# Editing a nanobody against an HD-GYP domain protein

The target was an HD-GYP domain-containing protein from Actinomycetota, and the sequence used may represent only one domain of it. The site spanned several helices and loops, where charged side chains lay among nonpolar ones. Every structure and every effect on binding described here came from computational prediction, and none was measured.

Target sequence: MDERDDFGAVPGFPSDPELPAVHEQLIVFARELGELYRLERARSAELERVLASLQDTYIATMKSLAQVIEAKDLTTRGHLDRTQAYGLALAGRVDPALVTEELGYGFFLHDIGKVGVPEQILCKRGPLSSDEWDVMRTHPLVGVQIVAPIAFLQGAVELVRHHHERFDGTGYPDGLRGEEIPLAARVFSAADSFDAMTSDRPYRGAMGVERALAEIEGGAGSQFDPEVVRVFVQMIREDPPTLPHEDEGHHSAHAG

Starting nanobody (VHH) sequence: QVQLQESGGGLVQAGGSLRLSCAASGSTSSIYAMGWYRQAPGKEREFVAGITNSGSTDYADSVKGRFTISRDNDTVYLQMNSLKPEDTAVYYCAASREYSGGYGFELNYWGQGTQVTVSS

Predicted complex (target, then binder):
Amino acid sequence: MDERDDFGAVPGFPSDPELPAVHEQLIVFARELGELYRLERARSAELERVLASLQDTYIATMKSLAQVIEAKDLTTRGHLDRTQAYGLALAGRVDPALVTEELGYGFFLHDIGKVGVPEQILCKRGPLSSDEWDVMRTHPLVGVQIVAPIAFLQGAVELVRHHHERFDGTGYPDGLRGEEIPLAARVFSAADSFDAMTSDRPYRGAMGVERALAEIEGGAGSQFDPEVVRVFVQMIREDPPTLPHEDEGHHSAHAG
Amino acid sequence: QVQLQESGGGLVQAGGSLRLSCAASGSTSSIYAMGWYRQAPGKEREFVAGITNSGSTDYADSVKGRFTISRDNDTVYLQMNSLKPEDTAVYYCAASREYSGGYGFELNYWGQGTQVTVSS
């Protein structure tokens, strides 16, 4: 009599008269699940934006502090930015796995621990005593204390700690030698020294690029990692990075 | 430890010459650069001349052409010619462990100074 009733008698399926009501319930349920899913995604996206904005604010604040410290150290304007540019470019050629946002922060924040150095020592215009040098040499460890609790700066910690190690083992704080020194710190050392040599200073004009490279090559095996020096020299001669603030008291690598 | 000992200062008439010496002793293998600074009464200490282990030299503009820095092993010399009254100062020997440190606060070792007085 009713062939549609045979299909409606399948276990778990409603008969023909009930089918419109079940469809409507399923449609409403699907819409409610879709709406909940969209709300959850929107909240997650908003939280990610707020987190990113908070991180940007922290970094901007720490960068401003680092620049105040650097001004008291008679460092030329833009040194931190240029050293970051050189350091990231060199890292990419030495080991691309080093190139992270956190490494870039490490290059900029390497001296943040100088906030712990008394101003009469940090700003002293004459020779430091042995005791005053002992205090000055604490800034890598103080920098670690500042950076290490900050989760998104963890990748900067090794650089901040070891940026004064020397390849020959005569550096500080740990006296690490050769490849015991984190590769990021070996990269930093070359970039920092080159920028310092090629920048105007209150007591001398900037070196030309080729003279600065010769001094860095002369430091291979003592202050600097020889392989990092080889890569750095090649990079500067063949494909130097674009620098911020190229017009301000600096011999750009393009001028060599 | 590195110790730096200056000598050769004194009194000289304008237009005259002096030769300063600075001998480094102790653990000198870590030194990259040596040089001279000077400080006149009431003024900040200023760079005069520097020399690296590679033999590269730098001079303050005020002394270029008149002063010559040289190095023989662990002794650095400053030949000062055509001296002027404004060259009167205490001259300090300094040593640096870093190529990049320039001649500022990263200098690790300083001598006690030697007086140079140039009379008119």

Residues were numbered sequentially along each chain, without an antibody numbering scheme. The starting nanobody met the target mainly through its second and third complementarity-determining regions (CDR2 and CDR3). Each design was made from the running best, initially the starting sequence, and compared with it.

## 1. Threonine 52 to lysine

The binder's Thr52, in CDR2, hydrogen-bonded to the target's Glu215 and rested against it. Changing it to lysine had a strongly negative predicted effect, and the edit was dropped.

The complex could no longer be modelled with confidence. Although lysine complements glutamate in charge, it may have been too long for a position where a short side chain already reached its partner.

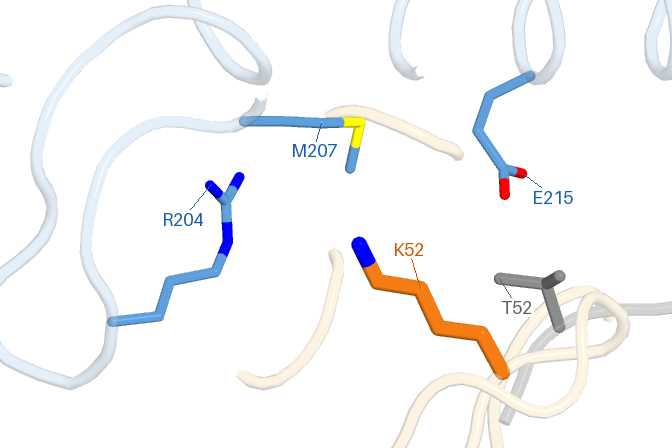
Threonine 52 to lysine near target Arg204, Met207 and Glu215, with the old side chain in gray, the new one in orange and target residues in blue, as in all close-ups. Dashes in these pictures mark polar contacts in a single prediction; the text follows the consensus of the predictions, so the two can differ.

## 2. Leucine 107 to proline

Leu107, in CDR3, only grazed the target's Trp133. With proline in its place, computed binding went down, so leucine stayed.

No reliable binding arrangement emerged. So light a contact hardly explained the loss; more probably, proline's rigid ring and missing amide hydrogen disturbed the loop backbone.

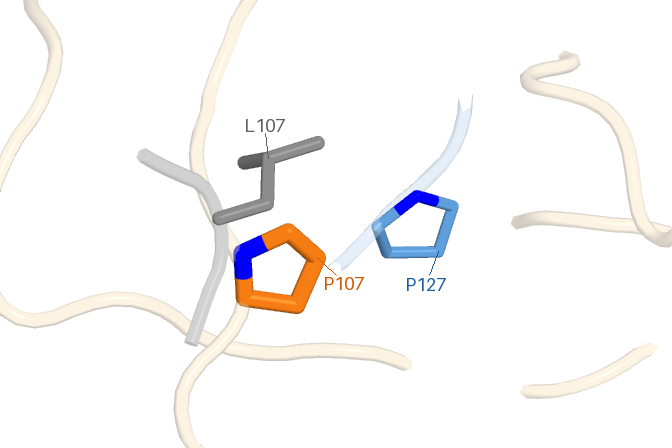
Leucine 107 to proline, shown with target Pro127.

## 3. Tyrosine 32 to arginine

Tyr32, in CDR1, had no consistent contact with the target. Its replacement by arginine was predicted to be neutral and was not carried forward.

Arg32 hydrogen-bonded to the backbone of target Glu215. However, the binder lost hydrogen bonds from Ser56 to Glu215 and from Tyr99 to the Gly218 backbone, along with Asp58's salt bridge to Arg211. The gain and losses may have cancelled.

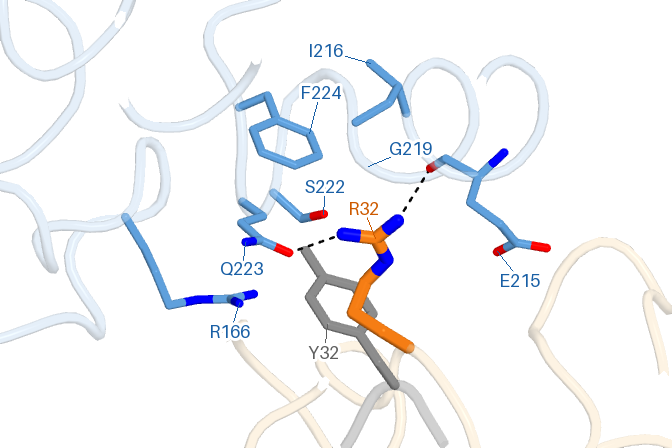
Tyrosine 32 to arginine among target residues including Arg166, Glu215 and Gln223.

## 4. Aspartate 58 to glutamine and serine 100 to glycine

Asp58, in CDR2, formed a salt bridge with target Arg211, while Ser100, in CDR3, lay against target Ser193. When they became glutamine and glycine, respectively, the modelled interaction got stronger. This design became the running best.

Gln58 packed against target Arg204, and the Gly100 backbone hydrogen-bonded to target Arg201. The binder's Tyr99 gained a backbone hydrogen bond to Ser193, while Ser56 lost its bond to Glu215. Glycine may have let the loop settle closer to the target, but neither edit was tested alone.

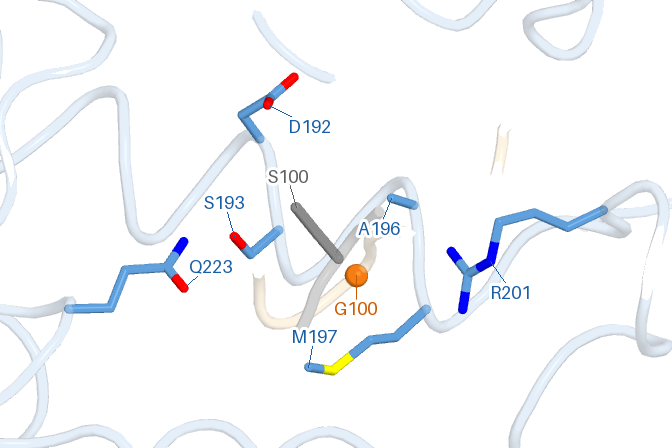
Serine 100 to glycine, with target residues including Ser193, Ala196 and Arg201.

## 5. Tyrosine 99 to histidine

Tyr99, in CDR3, lay against target Met197, Glu215, Gly218, Gly219, Gln223 and Phe224. Its side chain hydrogen-bonded to the Gly218 backbone, and its own backbone bonded to Ser193 and Gln223. The edit to histidine was predicted to be deleterious and was discarded.

The binder's placement became uncertain. The smaller, more polar ring probably could neither fill this pocket nor reach as far as the tyrosine hydroxyl.

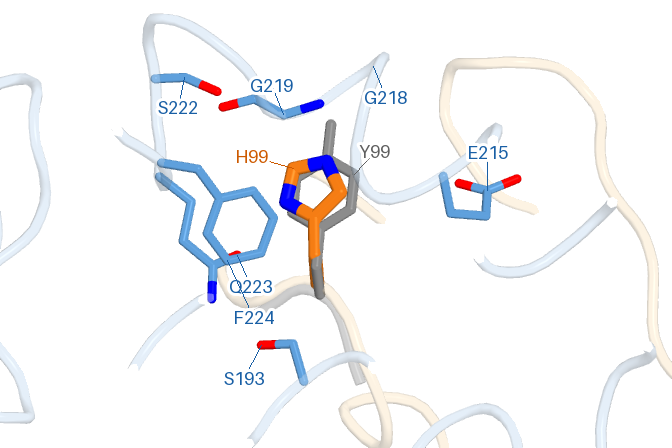
Tyrosine 99 to histidine beside target residues including Gly218, Gly219 and Phe224.

## 6. Glutamate 98 to leucine and tyrosine 103 to glutamate

In CDR3, Glu98 hydrogen-bonded to target Gln223, and Tyr103 brushed target Leu74. With leucine at 98 and glutamate at 103, computed binding fell sharply, and neither edit was kept.

No dependable model of the complex resulted. Leucine could not supply the hydrogen bond, and glutamate may have brought negative charge near target Asp73 and Asp111. The two effects could not be separated.

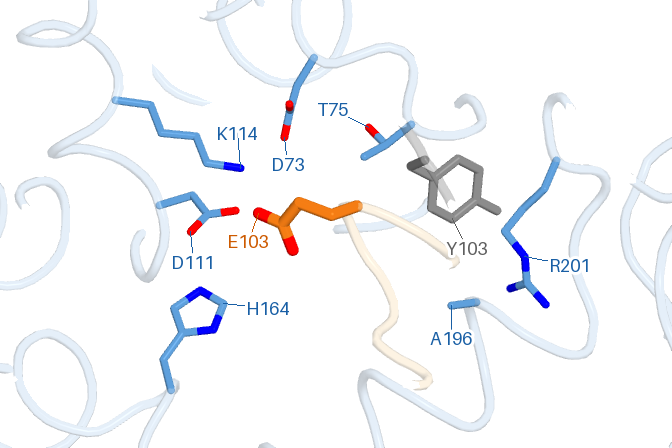
Tyrosine 103 to glutamate, overlaid on the earlier design's pose, with target residues including Asp73, Asp111 and Arg201.

## 7. Tyrosine 99 to phenylalanine

This edit removed only the hydroxyl of the binder's Tyr99, which bonded to the backbone of target Gly218 while the ring lay by Met197 and Phe224. The predicted effect was negative, and tyrosine was retained.

Phe99 preserved the packing and both backbone hydrogen bonds, but the bond to Gly218 disappeared, as did that from the binder's Gly100 to Arg201. The comparison suggested that the hydroxyl added something beyond the fit of the ring.

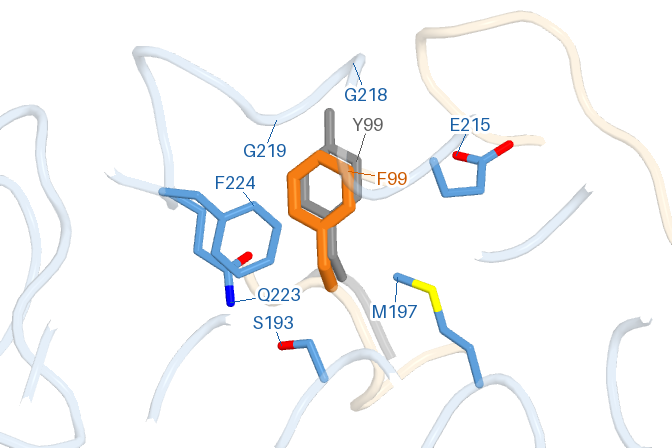
Tyrosine 99 to phenylalanine, with target residues including Met197, Gly218 and Phe224.

## 8. Tyrosine 99 to glutamate and glycine 100 to glutamate

The binder's Tyr99 occupied the pocket by target Met197 and Phe224, and Gly100 made a backbone hydrogen bond to target Arg201. Changing both to glutamate made the modelled interaction much weaker, and the running best stood.

The prediction gave no trustworthy pose. The pair removed the aromatic ring and probably placed two negative charges near target Glu215 and Asp192, though the share of each edit was unknown.

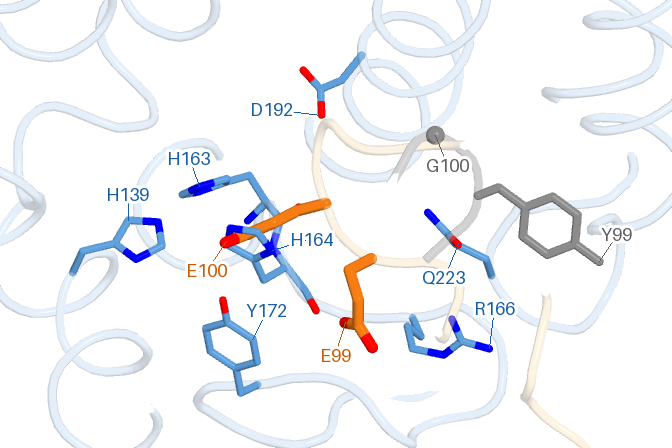
Tyrosine 99 and glycine 100 to glutamate, overlaid on the earlier design's pose, with target residues including His164, Arg166 and Asp192.

## 9. Tyrosine 99 to arginine and glycine 100 to leucine

The same binder residues, one in the target's pocket and the other bonded to its Arg201, became arginine and leucine. This pair was predicted to be strongly deleterious and was set aside.

The binder could not be placed reliably. Arginine's charge might have suited target Glu215, but its flexible chain was probably a poor substitute for the ring. Leucine may also have crowded the loop.

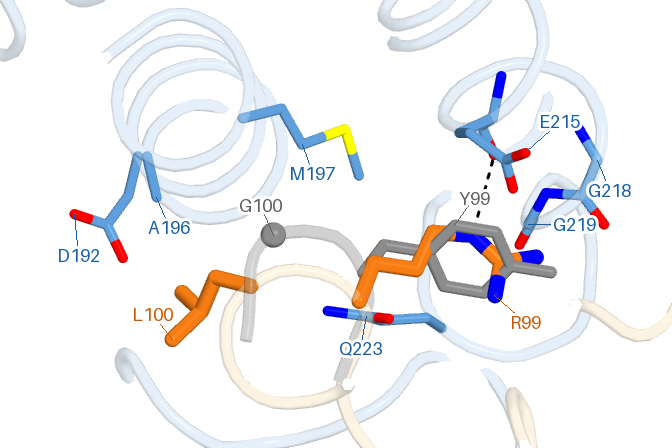
Tyrosine 99 to arginine and glycine 100 to leucine, with target residues including Asp192, Met197 and Glu215.

## 10. Phenylalanine 105 to leucine

Phe105, in CDR3, made only marginal contact with target Trp133. Leucine left computed binding essentially unchanged and was not adopted.

Leu105 packed against target Tyr203, while the binder's Gln58 lost its contact with Arg204 and Gly100 its bond to Arg201. The edit appeared to exchange contacts without a net gain.

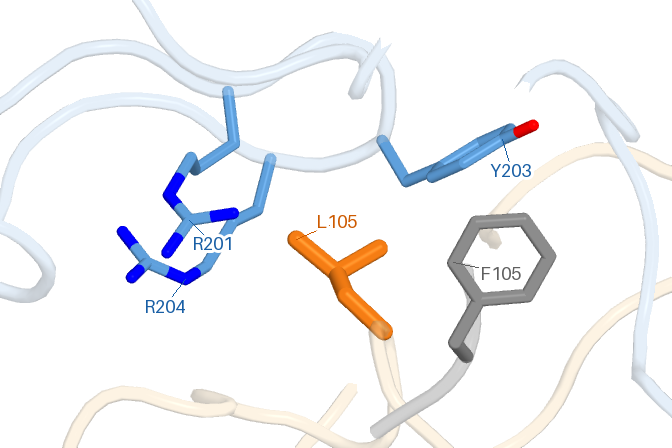
Phenylalanine 105 to leucine, with the old binder overlaid on the new pose, near target Arg201, Tyr203 and Arg204.

## 11. Phenylalanine 105 to tryptophan

The binder's Phe105, at the fringe of target Trp133, was next enlarged to tryptophan. The predicted effect was neutral, and phenylalanine remained.

Trp105 found no stable partner, and the bond from the binder's Gly100 to Arg201 was lost. With both leucine and tryptophan tolerated, this position seemed to have no strict size requirement among large nonpolar residues.

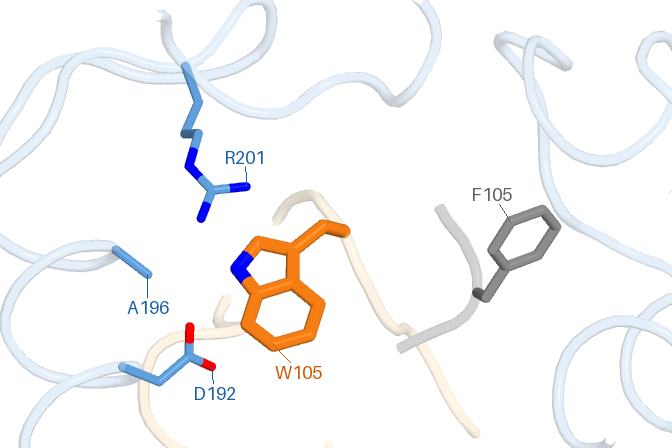
Phenylalanine 105 to tryptophan, with the old binder overlaid on the new pose, near target Asp192, Ala196 and Arg201.

## 12. Tyrosine 99 to proline and phenylalanine 105 to glycine

The binder's Tyr99 contacted the target pocket through both ring and backbone, whereas Phe105 just reached target Trp133. With proline at 99 and glycine at 105, computed binding went down steeply. Both edits were rejected.

The complex had no well-defined arrangement. Proline lacked the aromatic ring, the hydroxyl and the amide hydrogen, which made it a plausible cause, but glycine could also have loosened the loop.

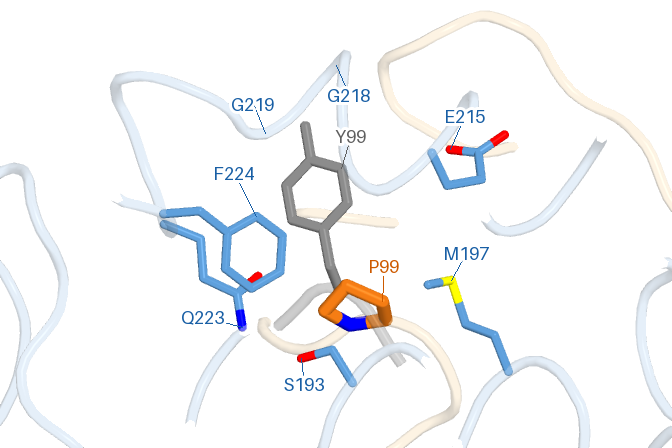
Tyrosine 99 to proline, with target residues including Ser193, Met197 and Gln223.

## 13. Asparagine 108 to aspartate

Asn108, late in CDR3, touched target Trp133 only lightly. The edit to aspartate was predicted to be beneficial and joined the running best.

Asp108 made light contact with target Trp133 and Arg137. Elsewhere, the binder's Phe105 gained packing against Arg125, and Gly100 lost its bond to Arg201. Since aspartate adds a negative charge with little change in shape, attraction to Arg137 was a likely reason, although no salt bridge appeared in this model.

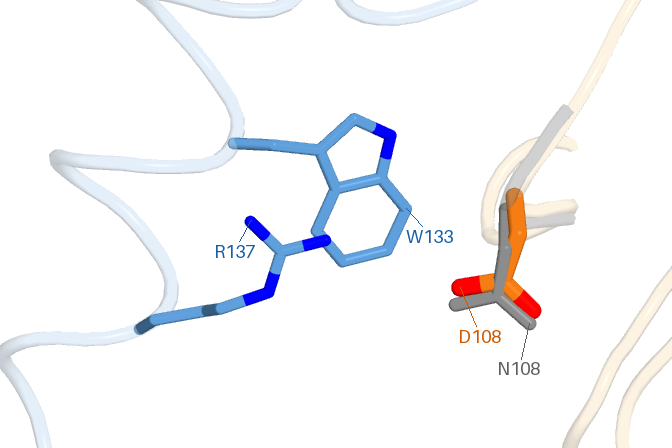
Asparagine 108 to aspartate beside target Trp133 and Arg137.

## 14. Arginine 97 to leucine

Arg97, at the start of CDR3, hydrogen-bonded to both the side chain and backbone of target Thr170. It also made a backbone bond to target Arg166, whose positive charge lay close to its own. With leucine here the modelled interaction got weaker, so arginine was kept.

Leu97 retained only the backbone bond to Arg166, and the binder's Gly100 and Tyr103 lost contacts with target Arg204. The bonds to Thr170 apparently mattered more than relief from charge repulsion.

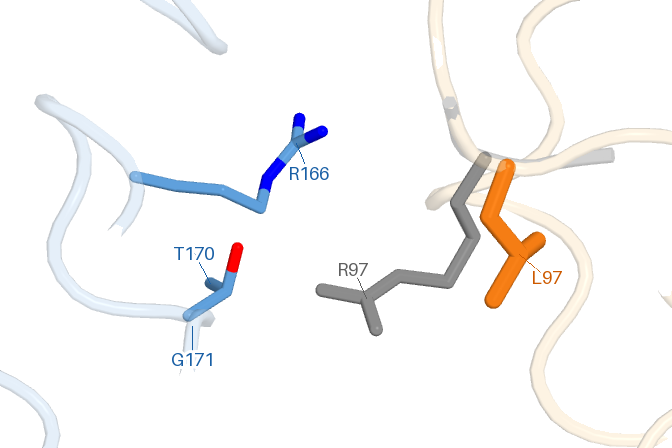
Arginine 97 to leucine, with target Arg166, Thr170 and Gly171.

## 15. Serine 54 to aspartate and serine 56 to isoleucine

In CDR2, Ser54 hydrogen-bonded to target Glu215, and Ser56 bonded to and lay against target Arg211. Replacing them with aspartate and isoleucine, respectively, had a large negative predicted effect. Both serines stayed.

No pose was predicted with confidence. Aspartate probably repelled Glu215, and isoleucine had no hydroxyl to offer Arg211; either or both could have been responsible.

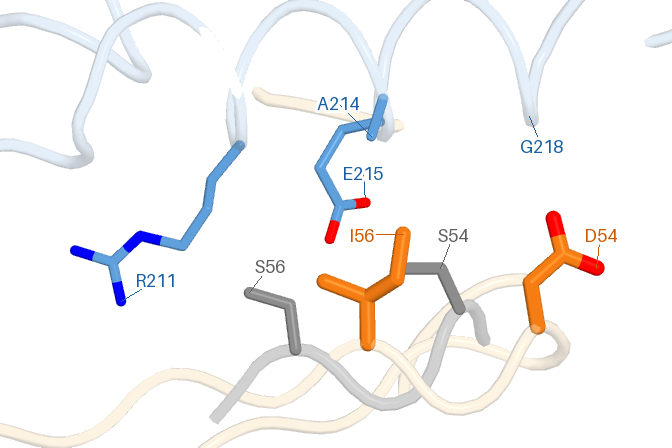
Serine 54 to aspartate and serine 56 to isoleucine, with target residues including Arg211 and Glu215.

## 16. Glycine 102 to tryptophan and glycine 104 to arginine

In CDR3, Gly102 had no lasting target contact, and Gly104 skimmed target Tyr203. With tryptophan at 102 and arginine at 104, computed binding went up, and both edits entered the running best.

Arg104 formed a salt bridge with target Asp192 and packed against Ala196, while the Trp102 backbone hydrogen-bonded to target Arg204. The binder's Tyr103 gained packing against Ala196 and Met197. Gly100 took over the backbone bond to Ser193 from Tyr99 and lost its bond to Arg204, and Phe105 left Arg125. The salt bridge and a reseated loop plausibly explained the gain, but neither edit could be credited alone.

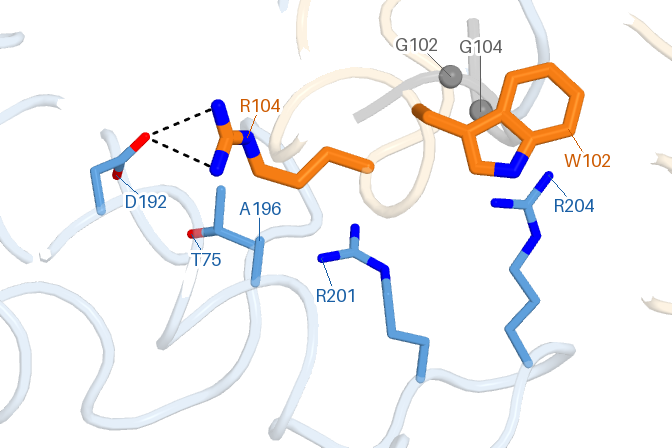
Glycine 102 to tryptophan and glycine 104 to arginine, with the old binder overlaid on the new pose, near target residues including Asp192, Ala196 and Arg204.

## The best design and what the predictions favored

Design 16 was the best overall, carrying Gln58, Gly100, Trp102, Arg104 and Asp108. Its predicted binding was much stronger than that of the starting nanobody, although confidence in the modelled interface was only moderate.

Final sequence: QVQLQESGGGLVQAGGSLRLSCAASGSTSSIYAMGWYRQAPGKEREFVAGITNSGSTQYADSVKGRFTISRDNDTVYLQMNSLKPEDTAVYYCAASREYGGWYRFELDYWGQGTQVTVSS

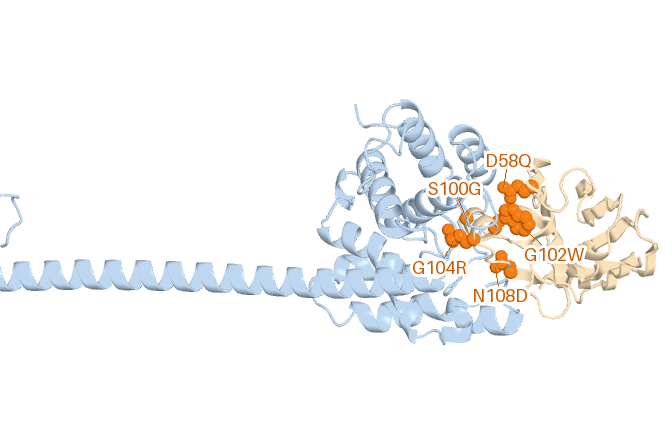
The whole final complex, with the target in pale blue, the binder in pale orange and side chains that differ from the start as orange spheres.

The predictions favored an interface carried chiefly by CDR3. At binder position 99 they favored tyrosine, with its ring against target Met197 and Phe224 and its hydroxyl reaching the backbone of Gly218 and Gly219. They also favored arginine at 97 for hydrogen bonds to target Thr170, and aspartate at 108, which formed a salt bridge with target Arg137 in the final model.

Arginine at 104, facing target Asp192, and glycine at 100, whose backbone bonded to target Ser193, were favored only as members of paired edits, with Trp102 and Gln58 respectively. In CDR2, the models preferred the small hydroxyl-bearing residues at 52, 54 and 56, which began beside target Glu215 and Arg211. Position 105 accepted several large nonpolar side chains.

The predictions argued against replacing Tyr99, even with phenylalanine, and against lysine at 52, leucine at 97 or proline at 107. On the less direct evidence of paired edits, they also discouraged placing acidic side chains near the target's own carboxylates or exchanging hydrogen-bonding side chains for nonpolar ones.